# Fitting a nanobody to a cytochrome c domain

A site that combines an exposed phenylalanine, prolines, backbone polar groups and charged side chains poses a chemical problem: a binder must cover the greasy parts without leaving the polar ones short of partners. Here the site spans loops and helical surface on a cytochrome c domain-containing protein from Flavobacteriaceae, and the binder is a nanobody.

Target sequence: MKKIQLFITITALAFVLSSCEYNVENEDVVIDPCETEVSYGNVIRPLIDSNCMPCHNGDGNTPFAPDLTNYNSVQGIASLIKDVTQSGRMPKNGSLTEVEKDAIKCWVDQGALNN

Starting nanobody: AVQLQASGGGFVQPGGSLRLSCAASGFIGKYDAFGWFRQAPGKEREFVSAIFWNAPNTYYADSVKGRFTISRDNSKNTVYLQMNSLRAEDTATYYCARNSIDPDAPDPFGDENIVWGQGTQVTVSS

Predicted starting complex, target first:
């Protein structure tokens, strides 16, 4: 959990030191999970291997289940993978954490690179 | 509603080839997949091959890998199955199917989303 750090919540808001102004863009600092490039090889591949098998192993035993064993197959349907994991409908026999869902979303939004 | 018209079956000797066609009418969704299934007498319907309509992804049952090739022509709303090196055990009624994948459905890839075409008979006999 060391990677989930709220930047200090610099509540610069209503510092009533004065009226007004300037510059207090008060925001609770939300770490944008897509600020950092999401690696396929280091992040997405292990995530798929741990959460999407055996149904997606390409052996034909689960009709219409996409083969997710290699980059080209994953990349070819990356938008669908994002949509079904964001909706929570996949995986059928478990759930992804919000961090895992964000990683998939970010990787797809960044162009589904082979990185 | 999408309707599927399968054709191209016939009688062929072992080692021969056939090409099946599946013409789709109606709206085809962004994530739709089309597939071929087959059923021999006294057997359960089994998966043969599938292709995504808007992605390059194809899938094959192990029993047909290397012998069958699925393809599509989006301009004709048609999916094809090229069947080569046919064997007696490939004898079956072949069905085209469409899976209307909805990522928001309770089972996005489930059988309830499948529309079936009429079967076309393939008979491989020595």
């Amino acid at each position: 959990m060391k990677k989930i750090q709220l930047f200090i919540t610099i509540t610069a808001l209503a510092f009533v030191l004065s009226s007004c102004e300037y510059n207090v863009e008060n925001e609770d600092v939300v770490i944008d999970p897509c600020e950092t490039e999401v690696s396929y090889g280091n992040v997405i591949r292990p995530l798929i291997d741990s959460n999407c098998m055996p149904c997606h192993n390409g052996d034909g035993n689960t009709p219409f289940a996409p083969d997710l064993t290699n980059y080209n197959s994953v990349q070819g349907i990356a938008s669908l993978i994002k949509d079904v994991t964001q909706s929570g409908r996949m995986p059928k026999n478990g759930s992804l954490t919000e961090v895992e869902k964000d990683a998939i979303k970010c990787w797809v939004d960044q162009g589904a690179l082979n990185n | 509603a999408v309707q599927l018209q399968a054709s191209g079956g016939g009688f062929v000797q072992p080692g021969g080839s056939l090409r099946l066609s599946c013409a789709a009418s109606g709206f085809i969704g962004k994530y739709d997949a089309f597939g071929w299934f087959r059923q021999a007498p006294g057997k359960e319907r089994e998966f043969v091959s599938a292709i995504f309509w808007n992605a390059p992804n194809t899938y094959y049952a192990d029993s047909v890998k290397g012998r069958f090739t699925i393809s599509r022509d989006n301009s004709k709303n048609t999916v094809y199955l090229q069947m080569n090196s046919l064997r007696a055990e490939d004898t079956a009624t072949y069905y085209c199917a469409r899976n209307s994948i909805d990522p928001d459905a309770p089972d996005p890839f489930g059988d309830e989303n499948i529309v079936w075409g009429q079967g076309t008979q393939v008979t491989v006999s020595s």

All structures and outcomes here are predicted by computation, and none has been measured. Numbering is sequential along each chain, with no antibody scheme. Target residues are always labelled as such, and all others belong to the binder.

Initially, Ala33, Phe37, Ala50, Asn99 and Ile114 surround target Phe64. Of the binding loops, CDR1 and CDR2 meet the helix bearing target Leu80, while CDR3 reaches target Arg89 and Lys92. Each trial applies one or two script-chosen substitutions to the running best.

## CDR3 and the pocket around target Phe64

Trial 1 combines Ala105Ser and Glu112Asp in CDR3. The backbone of Ala105 hydrogen-bonds to target Arg89, while Glu112 has no lasting contact. The design ranks about the same, so the starting sequence remains the running best. Ser105 keeps the bond, which needs no particular side chain, and Asp112 also finds no steady partner.

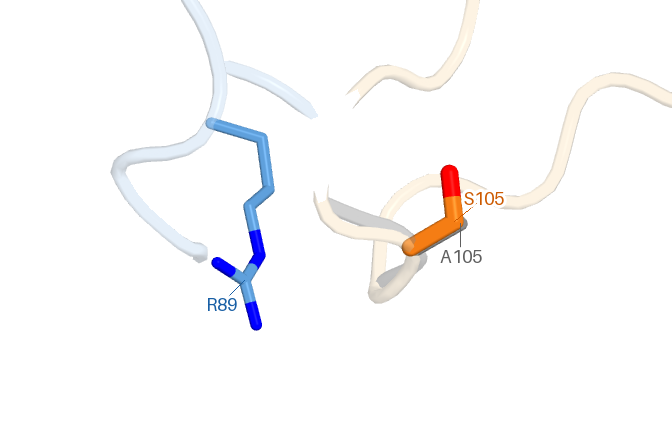
Ala105Ser beside target Arg89, with the old side chain gray, the new one orange and target residues blue. Only one of the repeated predictions is pictured each time, with dashes for its possible hydrogen bonds; some don't hold up in repeat predictions, and the text doesn't count them.

Trial 2 pairs Ala105Ser with Ala33Gln in CDR1, where the alanine methyl rests against target Phe64. The modelled interface improves greatly, and both substitutions enter the running best. Gln33 keeps that contact and adds a hydrogen bond to the backbone of target Phe64. Tyr59 now bonds to that backbone too and lies against target Phe64 and Ala65. Ser105 adds no contact, so glutamine is the likelier cause, though this trial does not isolate it.

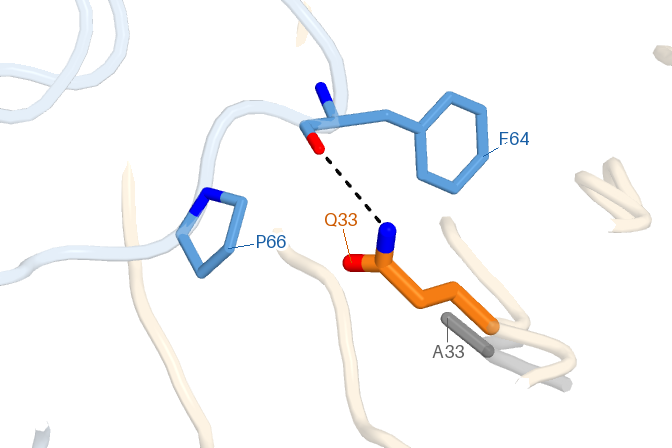
Ala33Gln with target Phe64 and Pro66.

Asn99 touches target Phe64, and the Ser105 backbone bonds to target Arg89. Trial 3 changes both, through Asn99Arg and Ser105Ala, and ranks lower than the running best. Both contacts survive, but Arg99 brings a positive charge near target Lys92. Repulsion is a plausible cost, although the loss of serine may contribute.

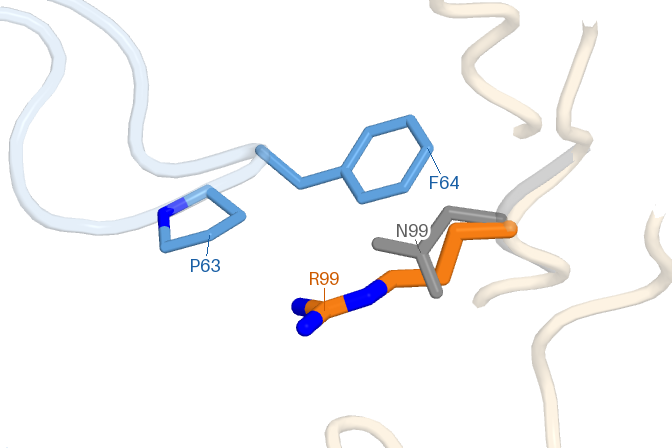
Asn99Arg with target Pro63 and Phe64.

## The face of the target helix

Trial 4 introduces Tyr31Ile and Phe52Met. Tyr31 leans on target Leu80 and hydrogen-bonds to target Asp83, while Phe52 covers target Pro66, Ile77 and Leu80. The pair is predicted to impair binding severely. No reliable placement of the nanobody emerges, so new contacts cannot be read. Losing two broad rings and a hydroxyl may leave the helix poorly covered, but neither substitution can be blamed alone.

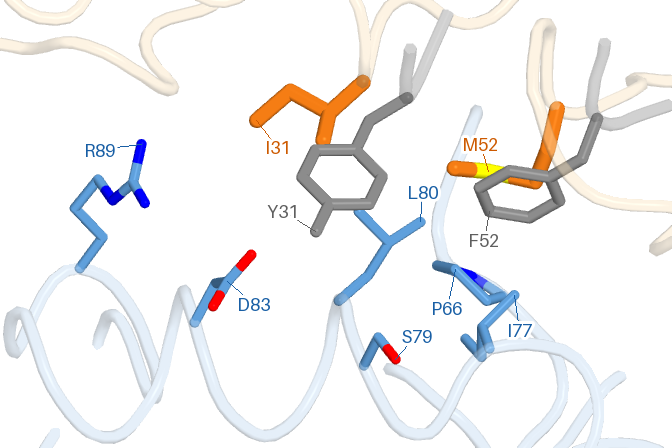
Tyr31Ile and Phe52Met with target Pro66, Ile77, Leu80 and Asp83.

In CDR2, Asn57 hydrogen-bonds to the backbone of target Ser73 and sits against target Gly76 and Ile77. Trial 5, Asn57Gln, lengthens it by one methylene and ranks far worse. Gln57 bonds to the backbone of target Asn72 instead and touches target Ser73 and Gly76, while Ile101 loses target Leu80. The amide is unchanged, so its longer reach is the likely problem.

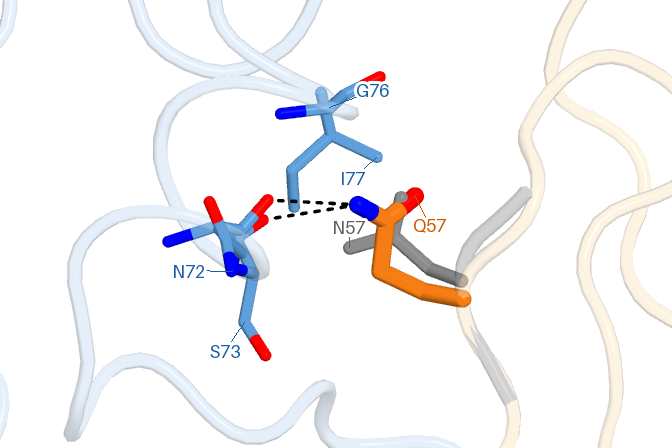
Asn57Gln with target Asn72, Ser73, Gly76 and Ile77.

## The pocket walls and neighbouring CDR2

Trial 6 makes Thr58Ala and Ile114Leu. Thr58 has no consistent target partner, whereas Ile114 borders target Phe64. The modelled interface deteriorates. Leu114 still meets that residue and Ala58 remains unengaged, so the contacts do not explain the decline.

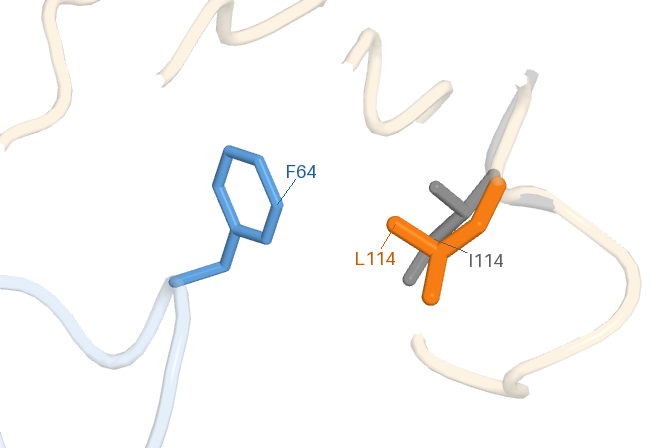
Ile114Leu beside target Phe64.

Gly35Tyr and Ile114Val come together in trial 7. Gly35 only grazes target Phe64, which Ile114 contacts more fully. This design ranks lower. Both new side chains touch target Phe64, but Gln33 loses its hydrogen bond and packing there, and Phe47 loses target Gly60. Contacts gained by Pro56, Tyr59 and Asp104 do not compensate. The bulky tyrosine may crowd the pocket, though valine's share is unknown.

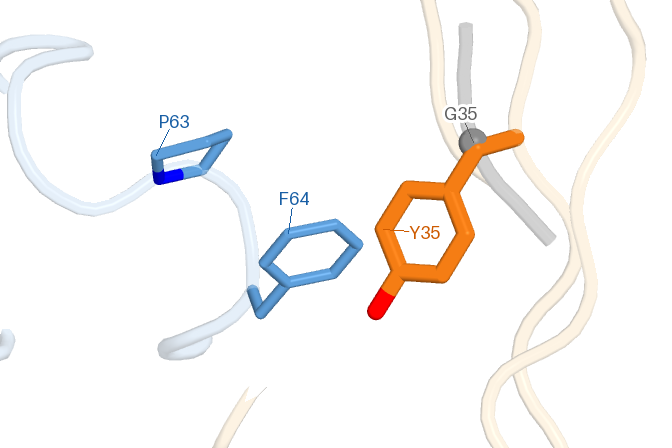
Gly35Tyr with target Pro63 and Phe64.

Trial 8 combines Gln33Ile, replacing the amide bonded to the backbone of target Phe64, with Thr58Ala at a position lacking steady contact. It ranks far below the running best. Ile33 touches target Phe64, but its side chain cannot hydrogen-bond, and Ala97 loses its own contact with that residue. Asp104 gains a backbone bond to target Arg89. The missing amide is the leading suspect, with Thr58Ala not excluded.

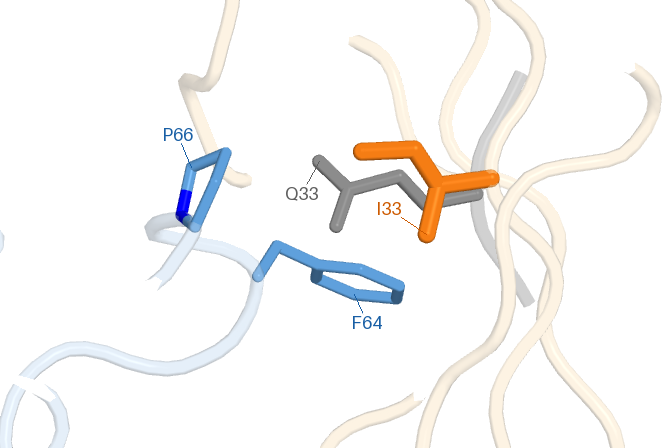
Gln33Ile with target Phe64 and Pro66.

In trial 9, Ala55Ser adds a hydroxyl to a CDR2 residue that just brushes target Gly76 and Ile77. The ranking is essentially unchanged, and the running best keeps alanine. Serine makes the same faint contacts, probably too peripheral for so small a change to matter.

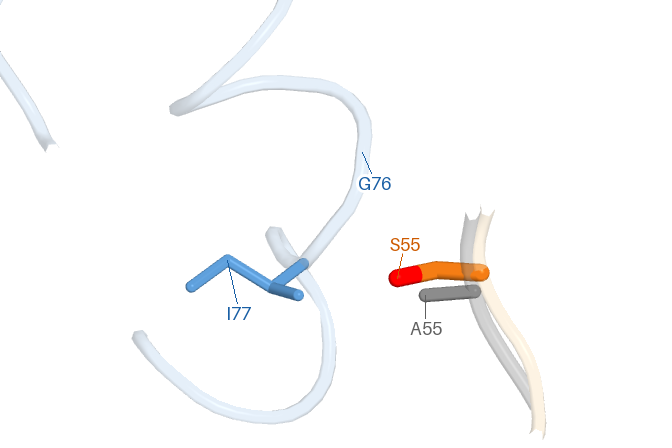
Ala55Ser beside target Gly76 and Ile77.

Trial 10 makes Gln33Leu alone, exchanging the amide that bonds to target Phe64 for a hydrocarbon of similar size. The modelled interface deteriorates sharply. Leucine preserves the packing but not the bond. Tyr59 also loses its bond and its packing against target Phe64 and Ala65, despite contacts gained elsewhere. This suggests that glutamine helps organize a small polar network that hydrophobic contact cannot replace.

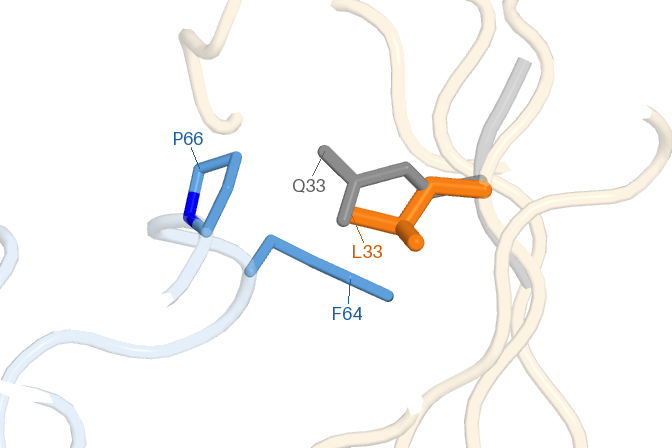
Gln33Leu with target Phe64 and Pro66.

With Gln33Phe, trial 11 offers target Phe64 an aromatic neighbour in place of its hydrogen-bonding partner. The result ranks far worse, and the complex cannot be modelled with confidence. A rigid ring lacks the amide and may also be too large for the space.

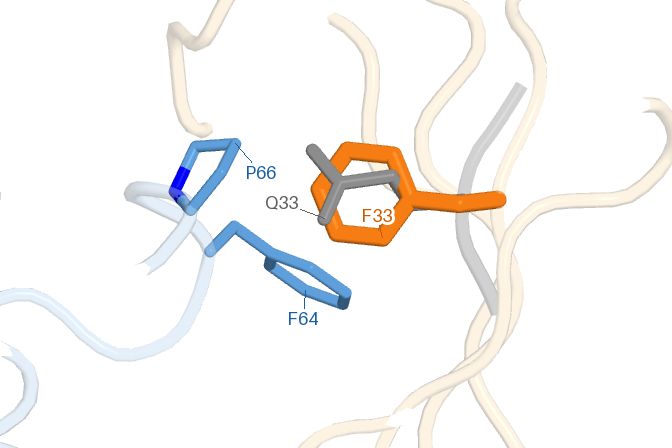
Gln33Phe with target Phe64 and Pro66.

Trial 12 makes Pro56Tyr and Asn57Thr. Pro56 lightly touches target Gly76, while Asn57 bonds to the backbone of target Ser73 and contacts target Gly76 and Ile77. Together the substitutions are predicted to impair binding. Tyr56 finds no stable partner, Thr57 retains only target Gly76, and Phe47 loses target Pro63. As with Gln57, the bond to target Ser73 disappears, which hints that asparagine's geometry matters, though removing proline could also alter the loop.

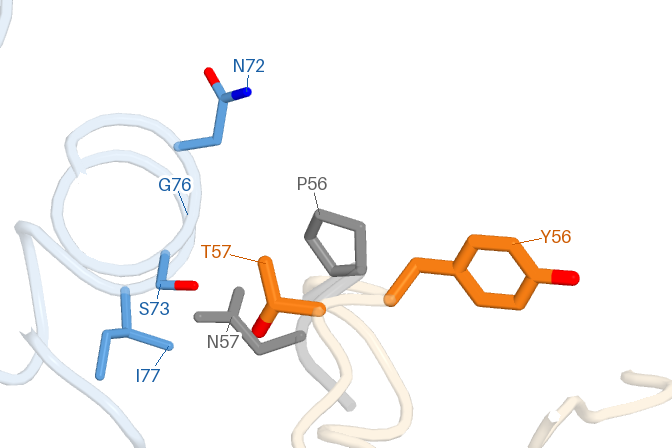
Pro56Tyr and Asn57Thr with target Asn72, Ser73, Gly76 and Ile77.

## The pocket and the loop bearing target Arg89

Ala97 lies against target Phe64, and Ser105 bonds through its backbone to target Arg89. Trial 13 applies Ala97Lys and Ser105Gly, and the design ranks worse. Both contacts persist, but Ile114 loses target Phe64 and Phe109 loses target Val84. A long, charged lysine may disturb the pocket, or glycine may loosen CDR3.

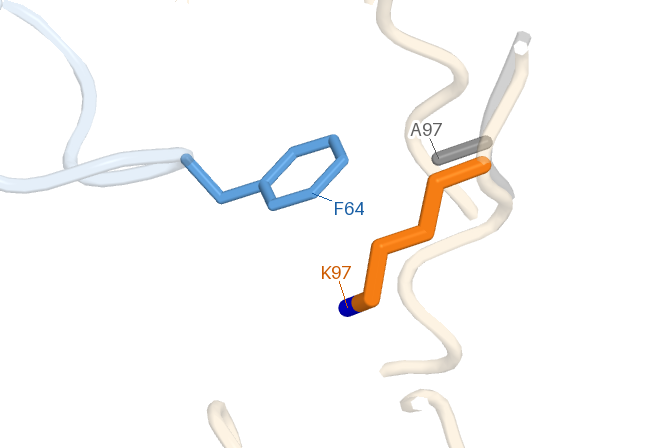
Ala97Lys beside target Phe64.

Trial 14, Asn99Leu, makes another neighbour of target Phe64 nonpolar. It ranks about level with the running best and is not carried forward. Leu99 maintains the contact. Unlike Gln33, Asn99 has no hydrogen bond to the target to lose, which may explain why leucine is tolerated here.

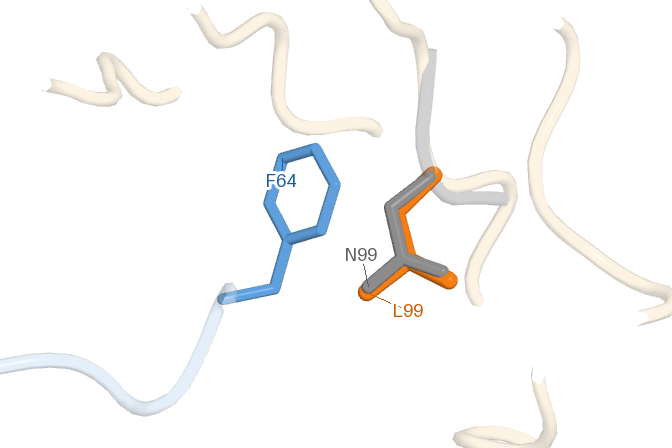
Asn99Leu beside target Phe64.

In trial 15, Asp104Ser removes a negative charge from a CDR3 residue that only skims target Arg89. The design ranks higher and becomes the running best. Ser104 itself merely grazes target Ser87, but the surrounding contacts shift. The backbones of Asp107 and Pro108 gain bonds to target Arg89 and Lys92, respectively, and Ile101 trades target Leu80 for target Arg89. Ser105 and Pro108 both release target Arg89. The benefit therefore seems indirect, arising from how the loop settles.

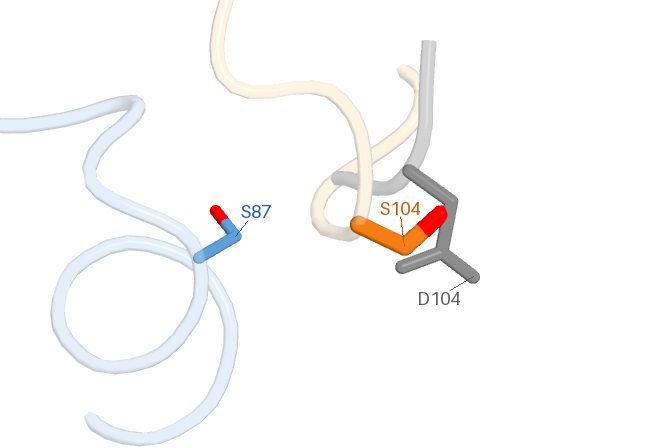
Asp104Ser beside target Ser87.

Trial 16 applies Gln33Ala to this new running best, restoring the original methyl where glutamine contacts and bonds to target Phe64. The design ranks far lower and yields no trustworthy bound arrangement. Alanine cannot supply the side-chain bond, and this single substitution supports glutamine as the main source of the gain in trial 2.

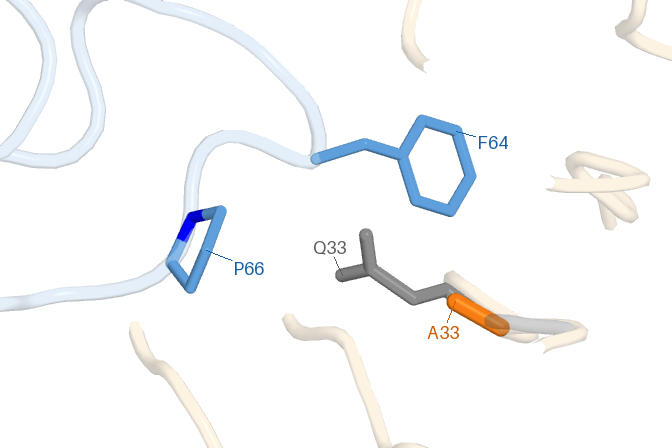
Gln33Ala with target Phe64 and Pro66.

## The whole interface

The best design overall comes from trial 15 and carries Ala33Gln, Asp104Ser and Ala105Ser. It ranks far better than the start, and its interface is predicted with confidence.

Final nanobody: AVQLQASGGGFVQPGGSLRLSCAASGFIGKYDQFGWFRQAPGKEREFVSAIFWNAPNTYYADSVKGRFTISRDNSKNTVYLQMNSLRAEDTATYYCARNSIDPSSPDPFGDENIVWGQGTQVTVSS

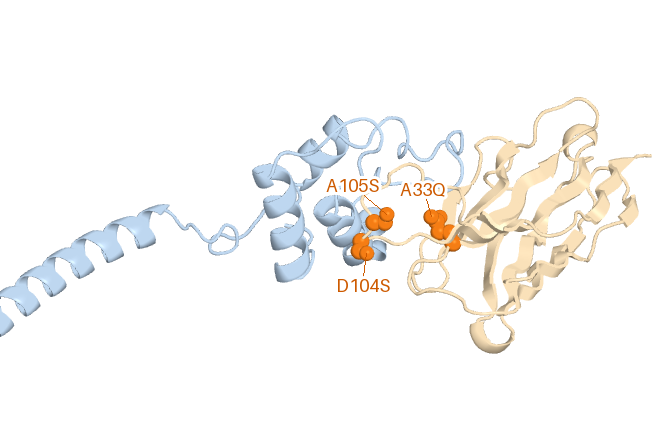
The final complex, with the target pale blue, the binder pale orange and side chains that differ from the start as orange spheres.

The predictions favor a binder that encloses target Phe64 while hydrogen-bonding to its backbone. Gln33 and Tyr59 supply the bonds, and Phe37, Ala50, Ala97, Asn99 and Ile114 line the pocket. Position 33 prefers glutamine to every nonpolar residue tried, whereas position 99 accepts asparagine or leucine. Along the helix, the favored set is the short amide of Asn57 with aromatic Tyr31 and Phe52, although those rings are tested only together. In CDR3, serine is preferred to aspartate at 104, in a loop that meets target Ser87, Arg89 and Lys92 through its backbone and forms a salt bridge from Asp111 to target Lys92.

The predictions most clearly disfavor removing the amide at 33 or lengthening it at 57. Paired substitutions also suggest avoiding bulk at 35, positive charge at 97 or 99, and replacement of Ile114.